Q: The target is a bacterial formate dehydrogenase, possibly just one domain of it: MSGAEPALTYEDEHLIAMAHQIAANMPVDQDVRERMAIHLRTFWTPVMRDRLGSLAIAHPEMVIDDVRDALQRANEGVRR

The starting binder is a nanobody, numbered sequentially along its chain: EVQLVESGGGLVQAGGSLRLSCVASGITLKNNPLAWYRQPPGNERDWVATIYRSSIKYADSVKGRFTVSRDNAKNTLYLQMNSLEPEDTATYYCWDLAVGIWGQGTLVTVSS

Here is the predicted structure of the unmutated complex.
């Protein structure tokens, strides 16, 4: 863990785990990032997406690239 | 009911090698992002490596010396540690980042 970032809460770890569980359950022969982005846009609140984004910046080793990229796609779609 | 159990730690001389195992029960590791962390004595846990599907990332301090692999048939995550240094002394933990659980740890001591 970086010494400069805030400590993770149980709620933060749970949020990360939920995102990873969703990505891990996507079929491997699909565009995981796009399917994940659709899921995040459809079923996650803006507060949840913003928090996950903050965690991905503060703890980059704890959030996989598929989730990070999917989150960016989801947020771009919302703000267009 | 859901467990990760690390094993394979021990005392080894500098320059030596060890292979750690992390066996899961109650869950399937399959596509989950899995990580190795280590906690040196008296210090905070440090990230070592993460494997997710076919993607593997390593901390700079272990790159080229440590190798992560996964055997889904055995529901087991491995860490091969080569060219060990005294600074690698730590308790090593596996973490399933999709379930959010840690193992109990296995102690690695590297003597000079």
């Amino acid at each position: 863990m970086s010494g400069a970032e805030p400590a993770l809460t149980y709620e933060d770890e749970h949020l990360i785990a939920m995102a990873h569980q969703i990505a891990a359950n996507m079929p491997v022969d699909q565009d995981v990032r796009e399917r994940m982005a659709i899921h995040l846009r459809t079923f996650w609140t803006p507060v949840m997406r913003d928090r996950l984004g903050s965690l991905a910046i503060a703890h980059p080793e704890m959030v996989i690239d598929d989730v990070r990229d999917a989150l960016q796609r989801a947020n771009e779609g919302v703000r267009r | 009911e859901v467990q990760l159990v690390e094993s394979g730690g021990g005392l080894v001389q500098a320059g030596g090698s060890l292979r750690l195992s992390c066996v899961a029960s109650g869950i399937t590791l399959k596509n989950n992002p899995l990580a190795w962390y280590r906690q040196p004595p008296g210090n905070e846990r440090d990230w070592v490596a993460t494997i997710y599907r076919s993607s593997i990332k390593y901390a700079d301090s272990v790159k080229g010396r440590f190798t992560v692999s996964r055997d889904n048939a055995k529901n087991t995550l491995y860490l091969q540690m080569n060219s060990l240094e005294p600074e690698d002394t730590a308790t090593y933990y596996c973490w399933d980042l999709a379930v959010g659980i840690w193992g109990q740890g296995t102690l690695v001591t590297v003597s000079s």

How does it sit on the target?

A: Every structure and outcome discussed here is computed, not measured. The nanobody lies against a mostly helical surface. In CDR1, N31 meets target A24, and P33 rests on target H20 and I64. In CDR2, Y52 touches target I64 and D66, R53 hydrogen-bonds to the target backbone, and K57 pairs with target D65. CDR3 residues W95, L97 and A98 cover target H20, Q21 and M62, while framework W47 leans on target E61. This design is our first reference.

Q: What do Y52F, R53N and L97I do together?

A: Y52 hydrogen-bonds to target D66, R53 to the backbone of target A23, A24 and M26, and the L97 backbone to target H20. The combination is predicted to be strongly deleterious. No reliable pose emerges, so the contacts cannot show which mutation is responsible.

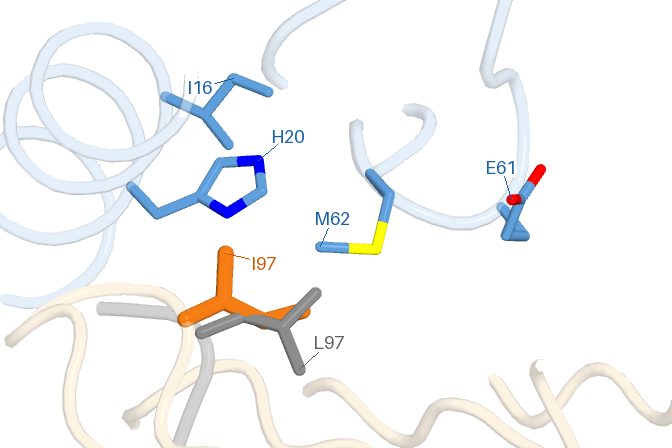
Binder L97I is shown near target I16, H20, E61 and M62, with the old side chain gray, the new one orange and target residues blue. Here and below, any dashes link polar atoms that lie close in one sampled model; the discussion ignores those that don't recur across predictions.

Q: Binder G100, in CDR3, only grazes target A17. What about G100M?

A: It is predicted to be beneficial and joins the reference. Methionine reaches target E13 and I16, probably covering helix surface that glycine leaves bare. Nearby, the binder's A98 backbone gains a hydrogen bond to target Q21, and L97 stops packing against target H20 and M62.

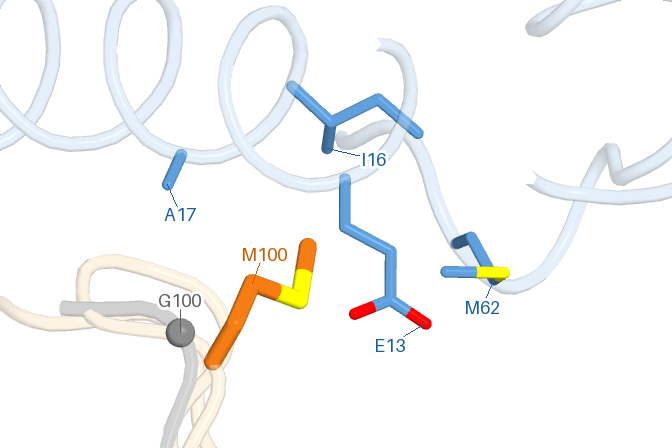
Binder G100M appears beside target E13, I16, A17 and M62.

Q: And Y52V, replacing the tyrosine that lies against target I64 and bonds to D66?

A: That is predicted to destabilize the complex greatly. Valine keeps only the I64 contact, and binder N31 loses its hydrogen bond to target A24. A short, branched side chain seems unable to span this site.

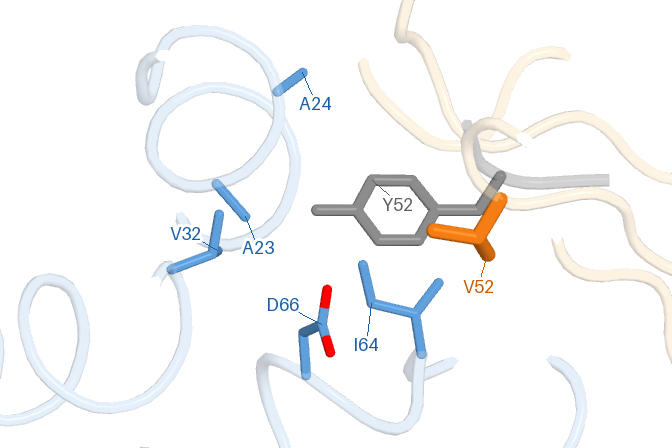
Target A23, A24, I64 and D66 surround binder Y52V.

Q: Binder N31 touches target A24 and hydrogen-bonds to its backbone. How does N31I fare?

A: The mutation is predicted to be damaging. Isoleucine still touches A24, but its hydrocarbon side chain cannot form the hydrogen bond, which is the likely cost.

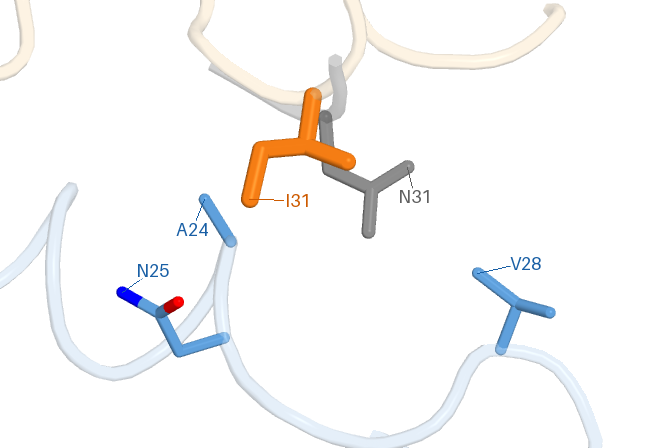
Binder N31I is drawn with target A24, N25 and V28.

Q: What happens with Y52D, L97E and A98L?

A: In the reference, Y52 contacts target I64 and D66, the L97 backbone bonds to target H20, and A98 sits against target H20 and Q21. This design is predicted to be highly deleterious, and it has no dependable pose. New negative charges near target E61 and D66 may be repelled, though no single mutation can be blamed.

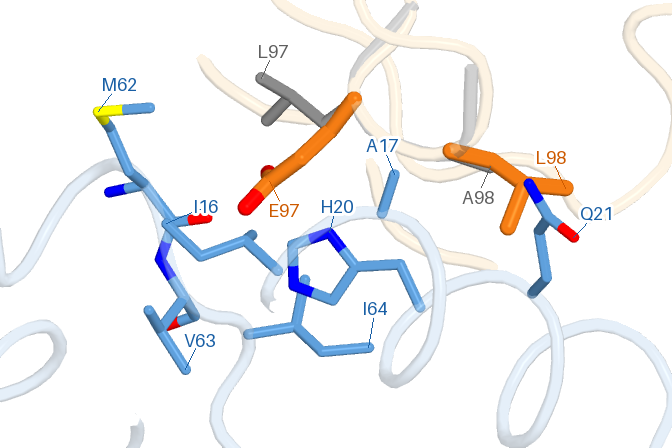
Binder A98L and L97E are laid onto the earlier design's pose, near target H20, Q21, M62 and I64.

Q: Binder L97 now engages target H20 only through its backbone. What does L97G do?

A: It is predicted to stabilize the complex, so the reference now carries G97 and M100. The hydrogen bond to H20 survives, as it needs no side chain. The contacts do not explain the gain; perhaps glycine lets the loop settle with less strain.

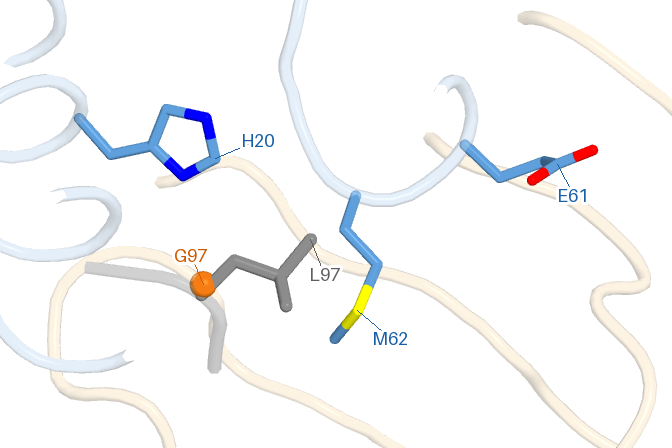
Binder L97G is seen alongside target H20, E61 and M62.

Q: How about R53G, V99T and M100G?

A: R53 bonds to the backbone of target A23, A24 and M26, V99 brushes target A17 and Q21, and M100 covers target E13 and I16. Changing them together is predicted to be severely damaging. The binder cannot be placed with confidence, plausibly because the glycines remove long contacting side chains from both CDR2 and CDR3.

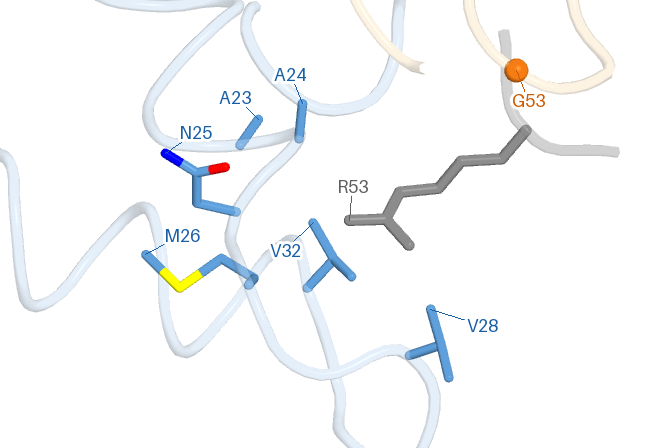
Binder R53G is pictured with target A23, A24, M26 and V28.

Q: Binder P33 rests on target H20 and I64. What follows from P33V?

A: This design is predicted to be deleterious. Valine touches the same residues, and binder Y52 picks up target A23. However, binder N31 loses its bond to target A24, and A98 its packing against target H20 and Q21. Replacing the rigid proline may alter how the neighboring loops sit.

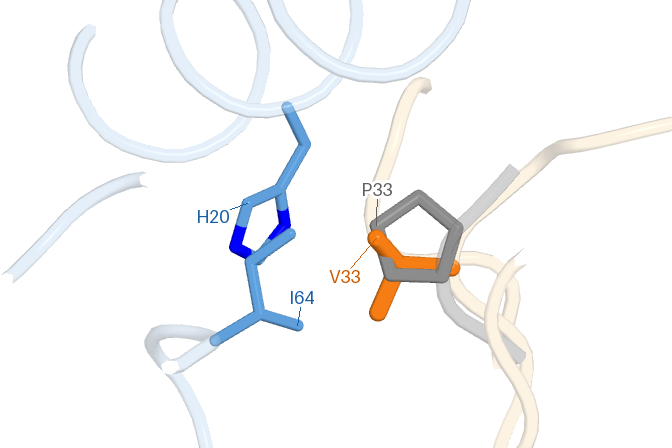
Target H20 and I64 are shown next to binder P33V.

Q: What if N31K replaces the asparagine that bonds to the backbone of target A24?

A: It is predicted to destabilize the complex. Lysine touches A24 without the hydrogen bond, and binder R53 loses its own bond to A24. With isoleucine also faring poorly, the position seems to suit a short polar side chain.

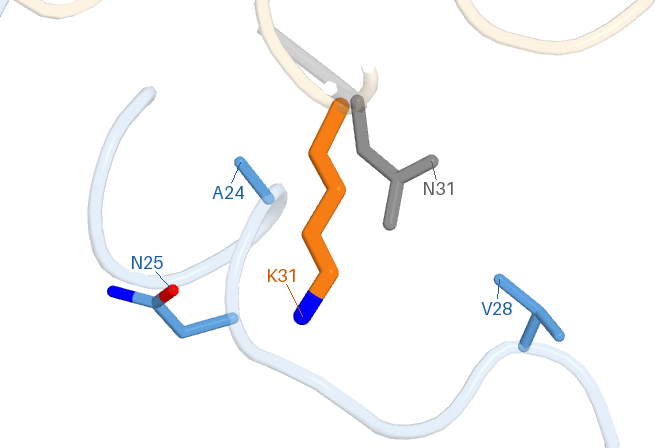
Binder N31K appears with target A24, N25 and V28.

Q: Binder A98 nestles against target H20 and Q21, its backbone bonded to Q21. What about A98I?

A: Isoleucine here is predicted to be very damaging. It keeps the packing but loses the hydrogen bond. Binder N31 also comes away from target A24, while Y52 gains contact with A24 and loses its bond to target D66. The extra bulk probably disturbs the fit across the interface.

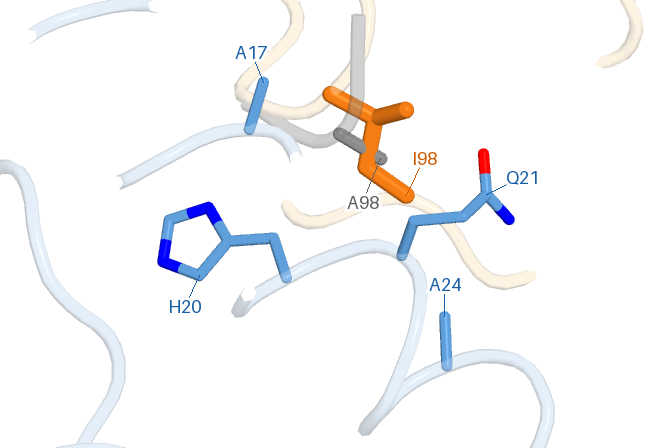
Binder A98I is drawn beside target A17, H20, Q21 and A24.

Q: What is the effect of Y52T, W95V and M100Y?

A: Y52 contacts target I64 and D66, W95 lies on target M62, and M100 meets target E13 and I16. The set is predicted to be strongly deleterious, leaving no trustworthy pose. Shrinking two aromatic residues is a plausible cause, but the individual effects cannot be separated.

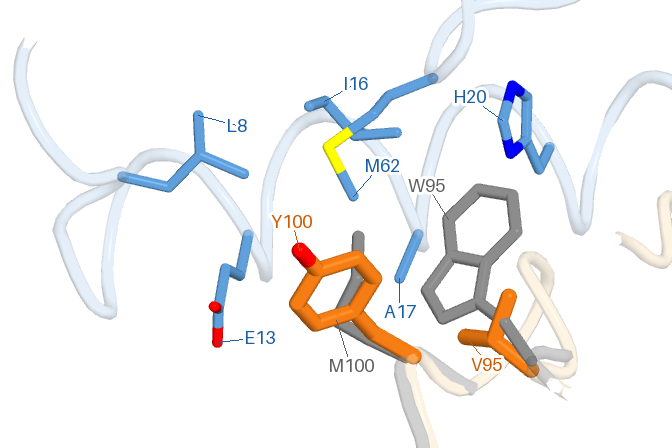
Binder M100Y and W95V are overlaid on the earlier design's pose, with target L8, E13, I16 and M62.

Q: And P33V, A98T and M100F together?

A: P33 touches target H20 and I64, A98 target H20 and Q21, and M100 target E13 and I16. The combination is predicted to be advantageous, and all three mutations enter the reference. V33 and T98 preserve the earlier contacts, including the backbone bond to Q21, while F100 adds target L8 and M62. Binder Y37 gains target M62, Y52 gains target A23, and R53 gains target V28. In exchange, N31 loses its hydrogen bond and Y52 leaves target D66.

The phenyl ring may bridge the target's hydrophobic side chains, but no mutation can be credited alone. Since P33V by itself is unfavorable, its effect is either outweighed or changed by its partners.

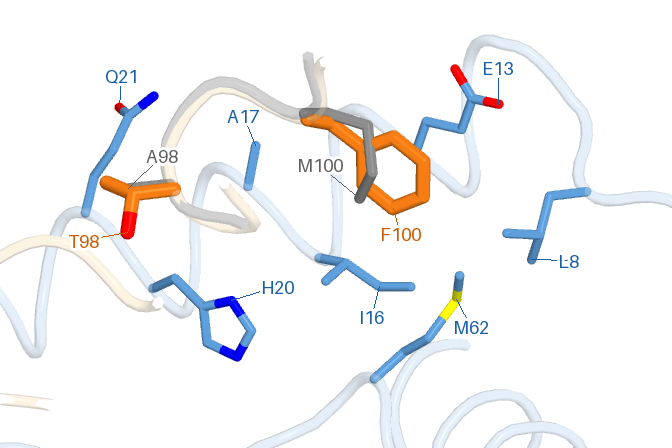
Binder M100F and A98T are shown among target L8, E13, I16, H20, Q21 and M62.

Q: From there, what do Y52F, T98S and F100T do?

A: Y52 now touches target A23 and I64 and bonds to the A23 backbone. T98 meets target H20 and Q21, and F100 spans target L8, E13, I16 and M62. The changes are predicted to destabilize the complex severely. F52 adds target D66 but lacks the hydrogen bond, S98 loses Q21, and T100 keeps only E13, bonding to its backbone. Binder Y37 and W102 both lose target M62. The new polar bond apparently cannot repay so much lost contact.

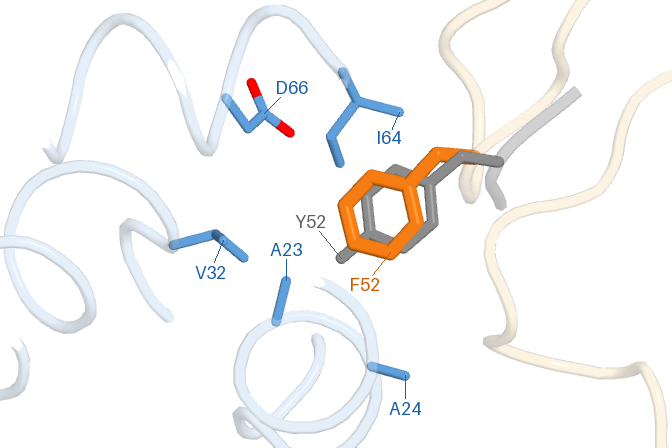
Binder Y52F is seen with target A23, A24, I64 and D66.

Q: How does a design with V33M, Y52H and R53Y fare?

A: V33 sits on target H20 and I64, Y52 on target A23 and I64, and R53 holds the target backbone around A24 while touching V28. Replacing them is predicted to be highly damaging. The pose shifts: M33 meets target M62, V63 and I64, H52 retains only I64, Y53 finds no steady partner, and binder N31 leaves target A24. Losing CDR2's hydrogen bonds probably contributes.

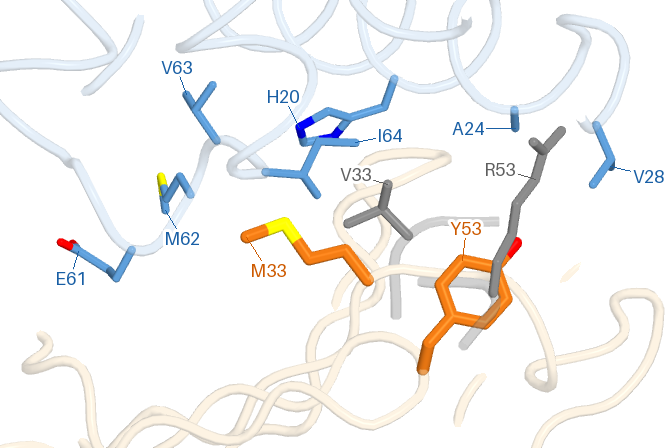
Binder V33M and R53Y appear with target H20, A24, V28, M62 and I64.

Q: Binder R53 bonds to the backbone of target A23, A24 and M26 and touches V28. What about R53K alone?

A: It is predicted to be tolerated, with no clear gain, so the reference keeps arginine. Lysine still bonds to A23 and M26 and lies against A24 and V28. Either long, positive side chain seems able to reach the backbone carbonyls where this helix ends.

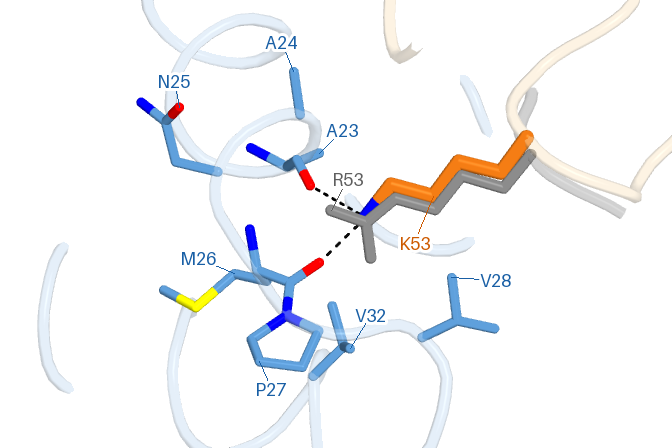
Target A23, A24, M26 and V28 are drawn around binder R53K.

Q: What does F100Y do to the ring lying on target L8, E13, I16 and M62?

A: The mutation is predicted to be neutral, and F100 stays. Tyrosine covers the same residues, and binder Y37 additionally reaches target E61. The ring probably does the work, with little added by the hydroxyl.

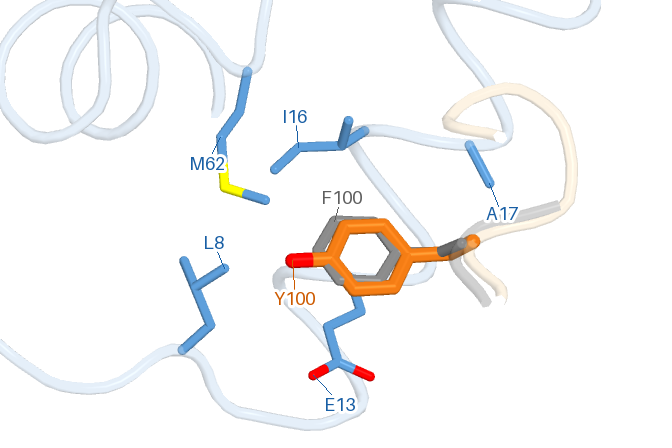
Binder F100Y is pictured beside target L8, E13, I16 and M62.

Q: Binder K57 forms a salt bridge with target D65, close to the like charge of target R68. And K57R?

A: This is predicted to be neutral too, and it is not carried forward. Arginine preserves the salt bridge, which may be what matters, since losing the close approach to R68 brings no evident benefit.

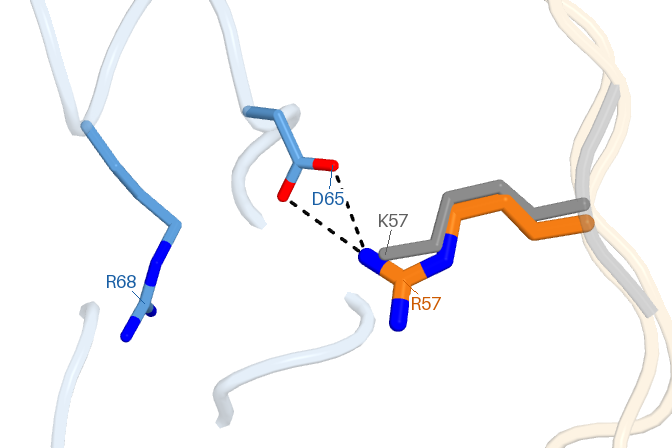
Binder K57R is shown with target D65 and R68.

Q: Which design comes out best overall?

A: The one carrying P33V, L97G, A98T and G100F, a set predicted to be strongly beneficial relative to the start, with a confidently modelled interface. Its sequence is: EVQLVESGGGLVQAGGSLRLSCVASGITLKNNVLAWYRQPPGNERDWVATIYRSSIKYADSVKGRFTVSRDNAKNTLYLQMNSLEPEDTATYYCWDGTVFIWGQGTLVTVSS

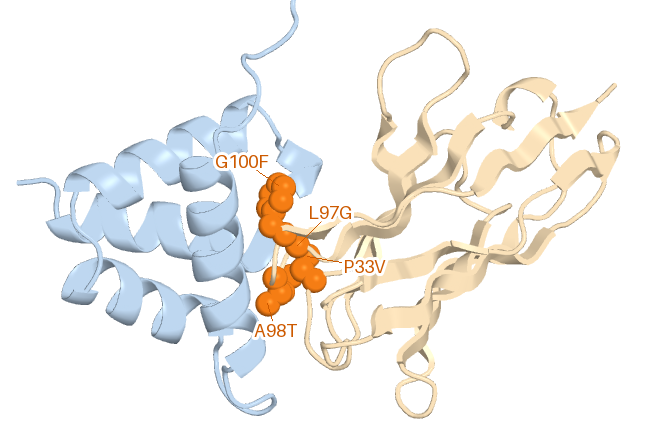
The whole final complex is shown with the target pale blue, the binder pale orange and side chains that differ from the start as orange spheres.

Q: So what does this target want from a binder?

A: The predictions favor an aromatic ring, phenylalanine or tyrosine, at binder position 100, over target L8, E13, I16 and M62, with binder Y37, W95 and W102 also gathered around M62. They favor glycine at 97 and a modest side chain such as threonine at 98, where the binder backbone bonds to target H20 and Q21.

In CDR2, they favor tyrosine at 52 against target A23 and I64, arginine or lysine at 53 for the target backbone at A23 and M26, and a positive charge at 57 facing target D65. In CDR1, asparagine is preferred at 31, while valine at 33 is supported only alongside T98 and F100.

They disfavor isoleucine at 98, valine at 52, and isoleucine or lysine at 31. Less certainly, because those mutations come in groups, they also warn against adding acidic residues at 52 and 97, removing the positive side chain at 53, or shrinking the hydrophobic cover at 95 and 100.